# A minibinder along the strands of an FCP1 homology domain

The starting design was a 64-residue minibinder modelled against an FCP1 homology domain-containing protein from the Pentapetalae group of flowering plants.

Target, possibly one domain of the full protein: MIKPSIYGLMMNFYVLKRPGVDEFLEAISKKYEVVVFTAGLEPYASLLLDILDPKGLISHRLYRYSCKQLGRGRFIKDLSKIGRDLKQVVIVDDNPKSYTLQPANAIPIKRFEDDIEDRELEKLMVFFERNCDGFKDMRDAVKQYLDGNDTMRQTLSL

Starting binder: VILFLSDDDDDDDEFPPLRGPVFRMVPADDPDFRRRLERFAEAGNYFEITIKKDGDEASASVHR

Predicted complex (target, then binder):
């Protein structure tokens, strides 16, 4: 067996953390099982996640092997394979192709680029802390959130 | 119950810059990005990382 690189391949990256991510993880992990589901390869993505989550607030990590691959570079996150009841699962993803198998479980989020004033995680924290409490099936909570647009942040009296 | 990260789905490289709902990796040699990092650095929402790959094993180091 041959090691492909004795010198190592070295790559330098800037890592931008979406505003509010540390507060979001801290708050959400107290009430929810937080799972990362990435199409990244484990030897690579695990290094980043160790740095992003030094407190270990992420309960489980799923990597590329756990995704369903459809063609070149297309990875689908099949929520039916994660060992949890779909009534209790919400996926937050900026890539609609990732959740095509269970769109009712998905909250689309604006792609994070470089806006230091982004407040999308703050909005999600309100949803997870306040708006989910009255639902036995999270897919209903997601539907109400998405149907409501701005009204989702108001009262959910029914 | 669950929060997920998503990757760039046009991936021909073994080590593409990862991104998701909560973070974004940018190659450190991207000249367009240098000016925008100052506000992230001031807010503490930024770090620099070197990833070293040796076959199927990898290591990372964080820079200030």
């Amino acid at each position: 067996m041959i090691k492909p690189s004795i010198y190592g391949l070295m790559m330098n990256f800037y890592v931008l953390k979406r505003p509010g991510v540390d507060e979001f993880l801290e708050a959400i992990s107290k009430k929810y099982e937080v799972v990362v589901f990435t199409a990244g390869l484990e030897p690579y993505a695990s290094l980043l996640l160790d740095i992003l989550d030094p407190k270990g607030l992420i309960s489980h990590r799923l990597y590329r092997y756990s995704c369903k691959q459809l063609g070149r570079g297309r990875f689908i996150k099949d929520l039916s394979k994660i060992g949890r009841d779909l009534k209790q699962v919400v996926i937050v993803d900026d890539n609609p192709k990732s959740y095509t198998l269970q769109p009712a479980n998905a909250i689309p989020i604006k792609r994070f680029e470089d806006d230091i004033e982004d407040r999308e995680l703050e909005k999600l924290m309100v949803f997870f802390e306040r708006n989910c409490d009255g639902f036995k099936d999270m897919r209903d909570a997601v539907k109400q959130y998405l149907d409501g647009n701005d009204t989702m942040r108001q009262t959910l009296s029914l | 119950v669950i929060l997920f990260l998503s990757d760039d789905d046009d991936d021909d490289d073994e080590f593409p810059p990862l991104r998701g709902p909560v973070f974004r990796m940018v190659p450190a040699d991207d000249p367009d990005f240098r000016r925008r990092l100052e506000r992230f650095a001031e807010a503490g929402n930024y770090f620099e990382i070197t990833i070293k790959k040796d076959g199927d094993e990898a290591s990372a180091s964080v820079h200030r």

The binder's first strand lay beside target Phe37 and Ile91, leading into a long loop that began with an acidic stretch. Its second and third strands paired with the target segment from Leu9 to Lys17, and its helix rested against target Ile116.

All structures and binding effects here came from computation alone, with nothing measured. Each candidate carried mutations in the binder and was compared with the template, the best design up to that point.

## The first strand and the acidic loop

Ser6→Gly removed a hydroxyl that hydrogen-bonded to target Asp93. The thing to know about this mutation is that it left the predicted interaction essentially alone, so the template stayed. Glycine only grazed target Thr38 and Ala39, and the lost bond apparently contributed little.

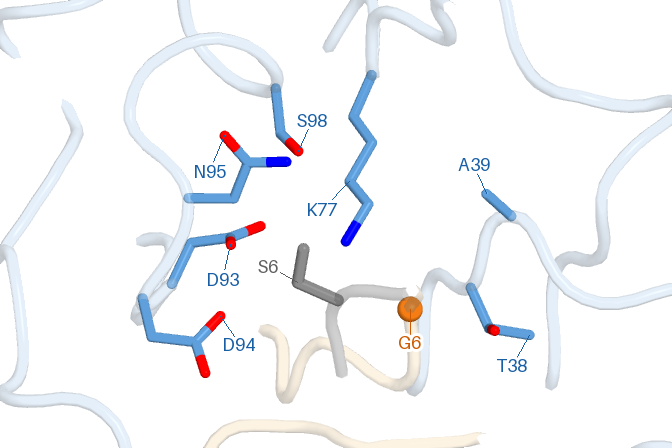
Ser6→Gly near target Thr38, Ala39 and Asp93, with the old side chain gray, the new one orange and target residues blue. Each close-up shows one of several predicted models, with close polar atoms joined by dashes; only those that persist from model to model count as bonds in the text.

Phe4→Ile replaced a ring that rested against target Phe37 and Ile91. The models had the target held more tightly, and this candidate became the template. Isoleucine only brushed target Val35 and Phe37, though the binder's loop gained backbone hydrogen bonds to target Arg64. Local contacts did not explain the gain, but β-branched residues favor strands, which may have helped.

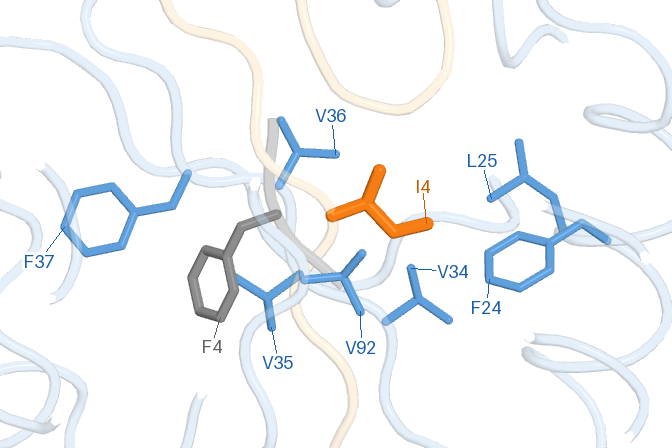
Phe4→Ile among target Val35, Phe37 and Val92.

Asp10→Asn/Tyr46→Phe altered an acid that skimmed target Gly73 and a ring lying on target Tyr14. With both in place, the binder roughly matched the template in predicted affinity and was not kept. Asn10 settled against target Ala39 and Phe46 still met Tyr14, suggesting that the tyrosine hydroxyl was dispensable.

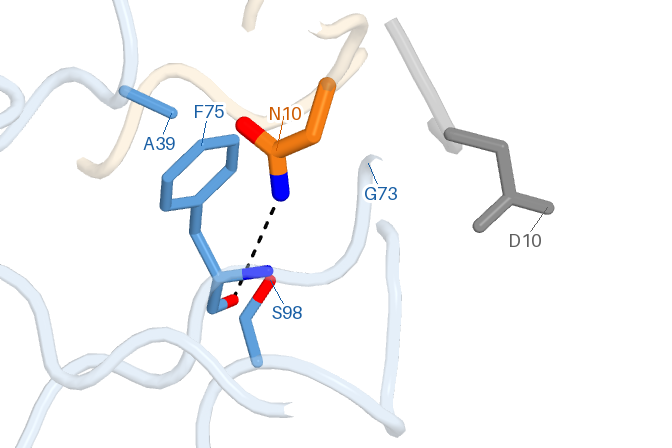
Asp10→Asn near target Ala39 and Gly73, with the old binder laid onto the new pose.

Ile2→Val shortened a side chain in faint contact with target Glu33, Val35 and Val90. Honestly, the prediction looked like a wash, and isoleucine stayed. Valine sat against target Glu33, Val35 and Arg84 and made backbone bonds to Gln88 and Val90, with no evident payoff.

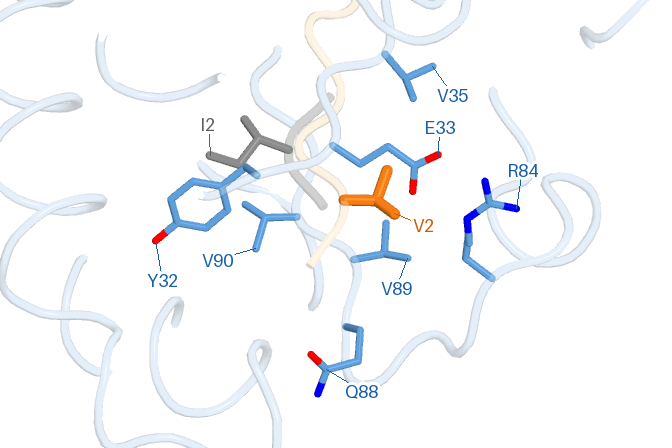
Ile2→Val beside target Glu33, Val35, Arg84 and Val90.

## Between the target's strand and helix

Glu14→Arg/Arg39→Met/Ala60→Gly changed three residues: Glu14 touched target Leu41, Arg39 lay on target Ile116 and salt-bridged to Glu117, and Ala60 touched target Leu47. The combination was predicted to reduce affinity and was dropped. Arg14 and Met39 kept the packing, but the salt bridge and the Leu47 contact vanished. Either loss could have mattered.

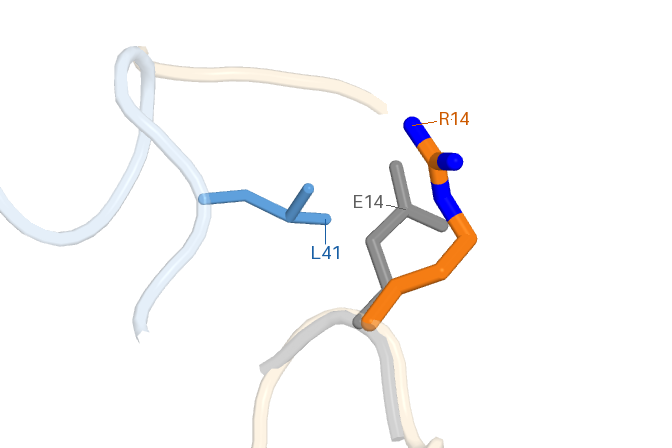
Glu14→Arg next to target Leu41.

In Val1→Pro/Asp7→Met/Ile51→Phe, the valine had touched target Gln88, the aspartate had grazed target Ala39 and Lys77, and the isoleucine had leaned on target Phe13 and Tyr44. This trio strengthened the computed interaction and became the template.

Pro1 met target Tyr32 and Met138. Met7 nestled against target Val36, Thr38 and Leu49 and paired its backbone with Phe37, while Phe51 additionally reached target Leu47. Better hydrophobic coverage was the likely reason, though no single mutation could be credited.

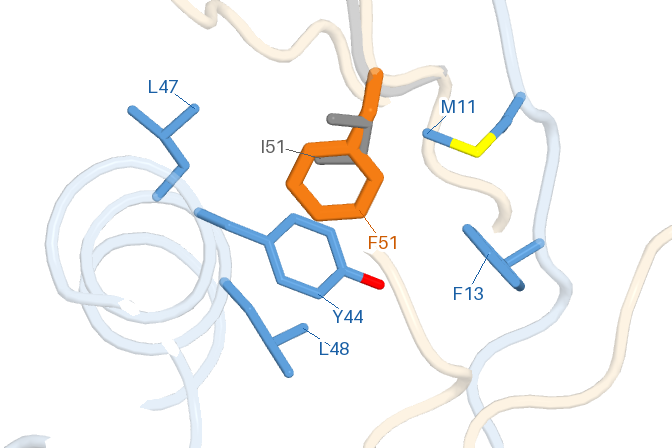
Ile51→Phe among target Phe13, Tyr44 and Leu47.

Met25→Arg swapped out a side chain resting on target Phe13 and Leu48. The models had the target held far more weakly, so methionine stayed. Arginine kept Phe13 but lost Leu48, and the binder's loop lost hydrogen bonds to target Tyr44 and Arg64. This greasy spot probably needed a nonpolar filler and offered nothing to compensate a charge.

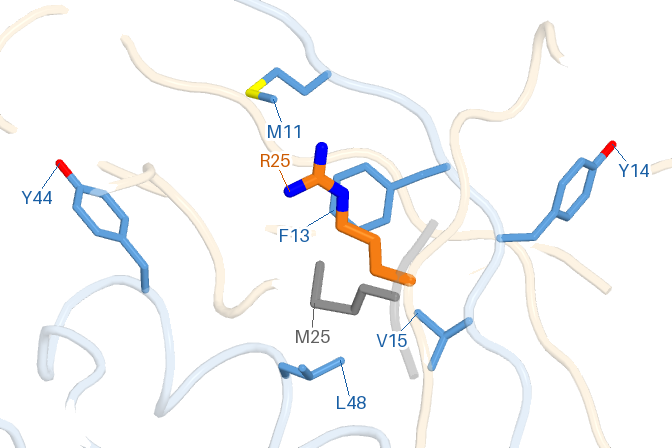
Met25→Arg near target Phe13, Val15 and Leu48.

## Backbone pairing and the side chains beside it

Ile2→Val returned on the newer template, where isoleucine lay against target Glu33, Val35, Arg84 and Val89 and made backbone bonds to Gln88 and Val90. With valine in place, the binder about equalled the template in the prediction and was set aside. Only the Val89 contact disappeared, so the extra methyl group seemed unimportant.

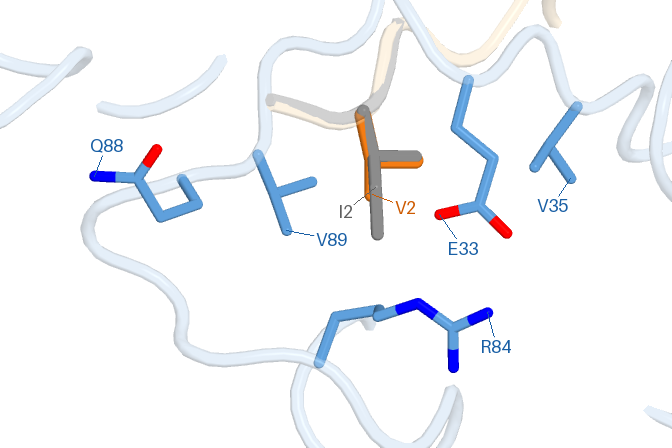
Ile2→Val near target Glu33, Val35 and Val89.

Ile2→Val/Ala41→Arg paired that same trim with a mutation at a helix position lacking any lasting target contact. The computed result looked like a draw, leaving the template unchanged. Val2 kept all of isoleucine's partners, and Arg41 found none, presumably lying outside the interface.

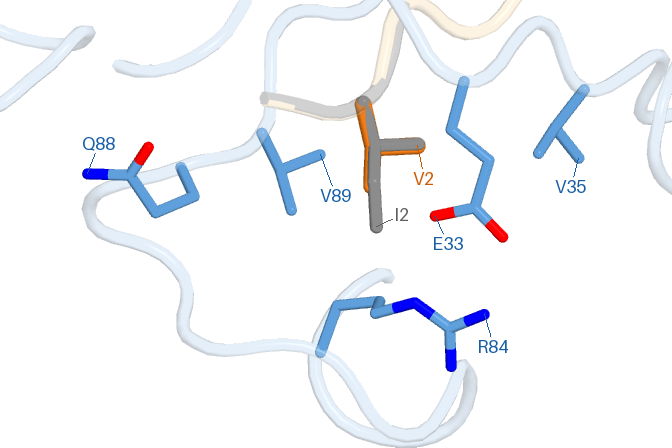
Ile2→Val alongside target Val35, Arg84 and Val89.

Val26→Pro/Phe47→Arg altered a valine backbone-bonded to target Tyr14 and a ring lying against target Val15, Lys17, Ile51 and Leu52. The predicted effect was a large drop in affinity, and the candidate was discarded.

Proline, which has no amide hydrogen, touched target Tyr14 and Leu16 but lost the backbone bond. Arg47 gave up the hydrophobic contacts and put its positive charge near target Lys17. Both were plausible causes.

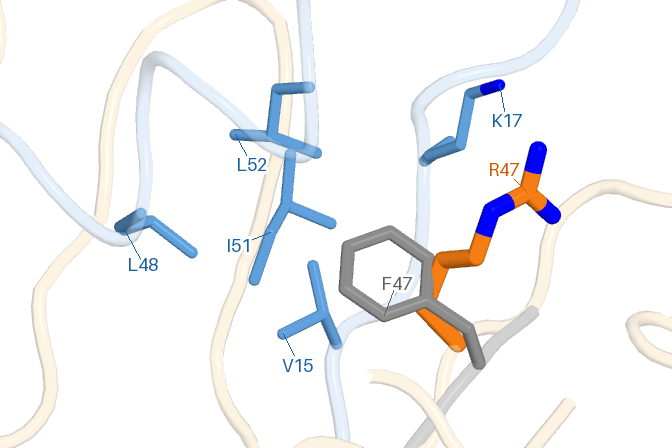
Phe47→Arg among target Val15, Lys17, Ile51 and Leu52.

Ile2→Val/Ser6→Gly/Lys53→Leu combined the position 2 trim with two other mutations. Ser6 now hydrogen-bonded to target Lys77 and Asp93, and Lys53 paired its backbone with target Leu9. The set left the modelled interaction much as it was and was not adopted.

Val2 kept its contacts, Gly6 retained only a backbone bond to target Val92, and Leu53 added packing on target Leu9 and Met11. Small gains and losses may have cancelled.

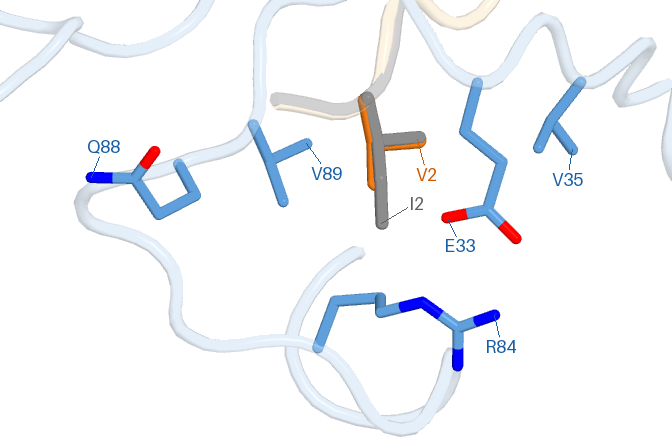
Ile2→Val by target Glu33, Val35 and Gln88.

## The binder's helix, loops and neighboring strands

Asp12→Ser/Val22→Leu/Arg39→Glu involved an aspartate contacting target Arg64 and Gly73, a valine against target Val21 and Leu121, and the arginine bridging to target Glu117. The target was predicted to be held more weakly, so the template stood.

Leu22 additionally reached target Phe24, but Ser12 lost the backbone bond to Arg64, and Glu39 lost the salt bridge and scarcely met target Ile116. These losses probably outweighed the extra packing.

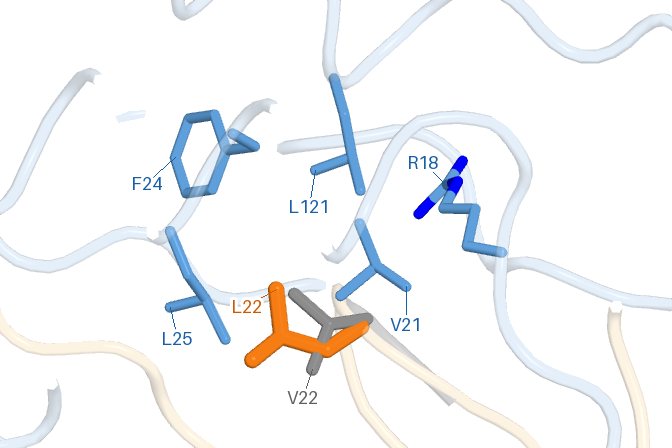
Val22→Leu among target Val21, Phe24 and Leu121.

Leu37→Val/Lys53→Leu changed a helix residue touching target Tyr14 and the lysine backbone-paired with target Leu9. With these in place, the binder was predicted to outperform the template and replaced it.

Val37 touched target Leu16 instead, and binder Val26 and Asp30 gained contacts with Tyr14. Leu53 again covered target Leu9 and Met11, a natural match for a nonpolar side chain. Since it had also appeared in a neutral candidate, the gain could not be assigned to it alone.

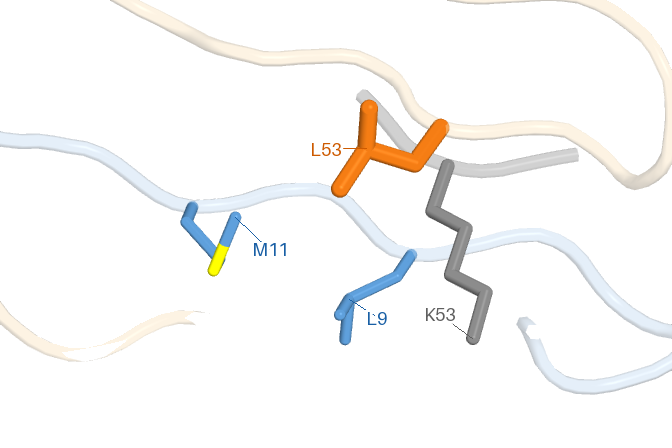
Lys53→Leu beside target Leu9 and Met11.

Ile4→Pro/Met25→Ala/Phe33→Leu altered three hydrophobic residues. Ile4 now touched target Phe37, Val89 and Ile91, Met25 covered target Phe13, Val15 and Leu48, and Phe33 lay on target Tyr14 and Leu16. Honestly, the prediction looked like a long step backward, and none was kept.

Pro4 lost Phe37 and a backbone bond to target Val90, Ala25 reached only Phe13, and Leu33 traded its partners for target Asp114. Weakened strand pairing and thinner packing likely shared the blame.

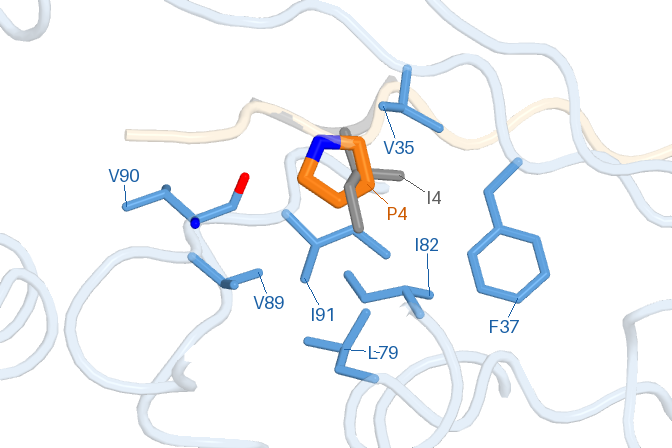
Ile4→Pro near target Phe37, Val89, Val90 and Ile91.

Arg39→Glu, on its own, reversed the charge of the residue contacting target Ile116 and Glu117. It was computed to reduce affinity, and arginine stayed. Glutamate barely reached Ile116 and could not bridge to Glu117. Every candidate that replaced Arg39, including with neutral methionine, had fared worse, suggesting that the salt bridge mattered.

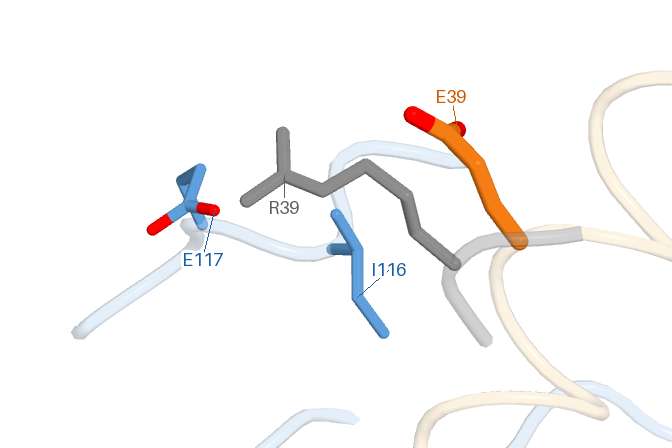
Arg39→Glu next to target Ile116 and Glu117.

Leu18→Phe/Arg39→Glu joined that reversal to a mutation of the leucine lying against target Tyr44, Ala45 and Leu48. The pair greatly weakened the predicted interaction and was dropped.

Glu39 again lost its bridge. Phe18 kept leucine's partners and added target Gly40, but the surrounding loop lost contacts with target Met11, Tyr44 and Arg64. The drop exceeded that of Arg39→Glu alone, so the ring was probably too bulky.

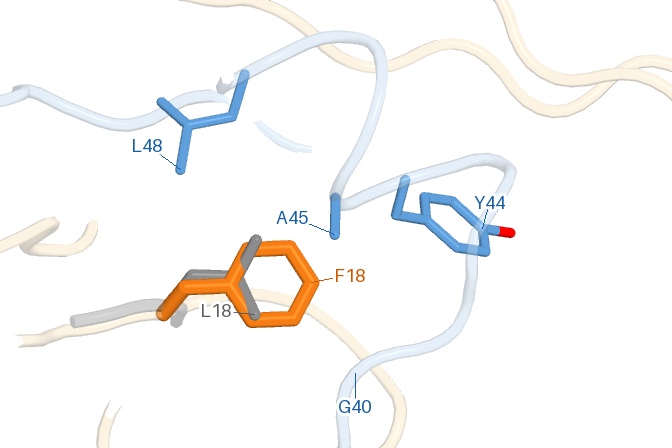
Leu18→Phe among target Gly40, Tyr44, Ala45 and Leu48.

Asn45→Lys replaced an amide that hydrogen-bonded to the backbone of target Lys17 and Arg18. The models had the target held less tightly, and asparagine stayed. Lysine kept the backbone pairing with Lys17 and touched target Pro19, but lost the side-chain bonds. A short amide seemed better suited here than a long, positive side chain beside two basic residues.

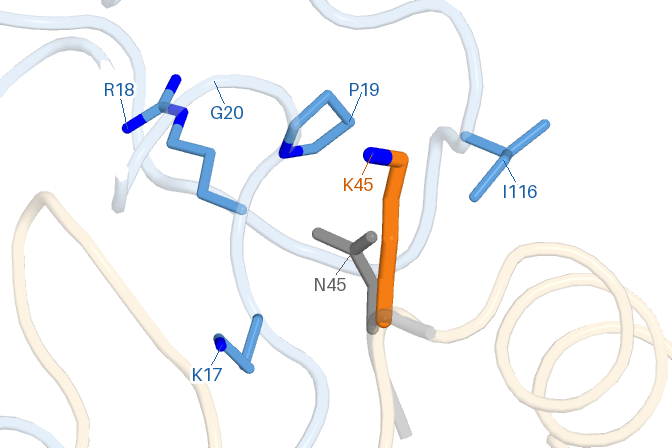
Asn45→Lys near target Lys17, Arg18 and Pro19.

## The whole interface

The best design carried Val1→Pro/Phe4→Ile/Asp7→Met/Leu37→Val/Ile51→Phe/Lys53→Leu. It was predicted to bind far better than the starting design, with a confidently modelled interface.

Best binder: PILILSMDDDDDDEFPPLRGPVFRMVPADDPDFRRRVERFAEAGNYFEITFKLDGDEASASVHR

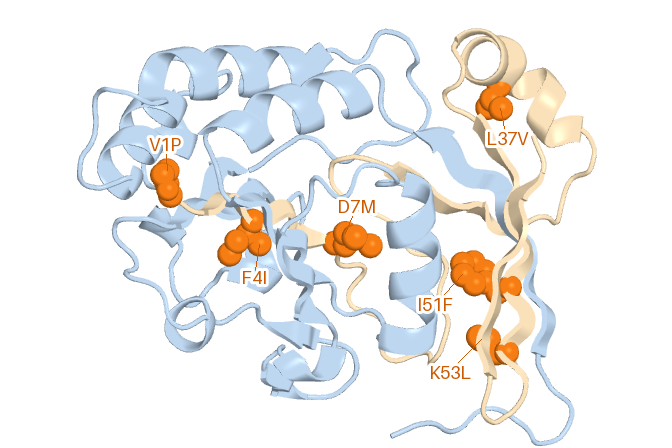
The whole final complex, with the target pale blue, the binder pale orange and side chains that differ from the start as orange spheres.

The predictions favored strands that paired with the target's backbone and covered the hydrophobic surfaces alongside. On the binder's first strand, that meant isoleucine at position 4, with Pro1 and Met7 supported only as part of a group. Binder Met25, Phe47 and Phe51 covered the patch around target Phe13, Val15 and Leu48, and Leu53 extended that cover to target Leu9 and Met11. Only Met25 among those four was tested alone.

The models also preferred leucine at binder position 18, a positive arginine at 39 facing target Glu117, and asparagine at 45 to bond with the target's backbone. Binder positions 2, 6, 10, 41 and 46 tolerated the substitutions tried.

The clearest predicted liabilities were a charge at position 25 and the loss of Arg39 or Asn45. Combined mutations also argued against prolines at 4 or 26, a charge at 47, smaller side chains at 25 or 33, and extra bulk at 18.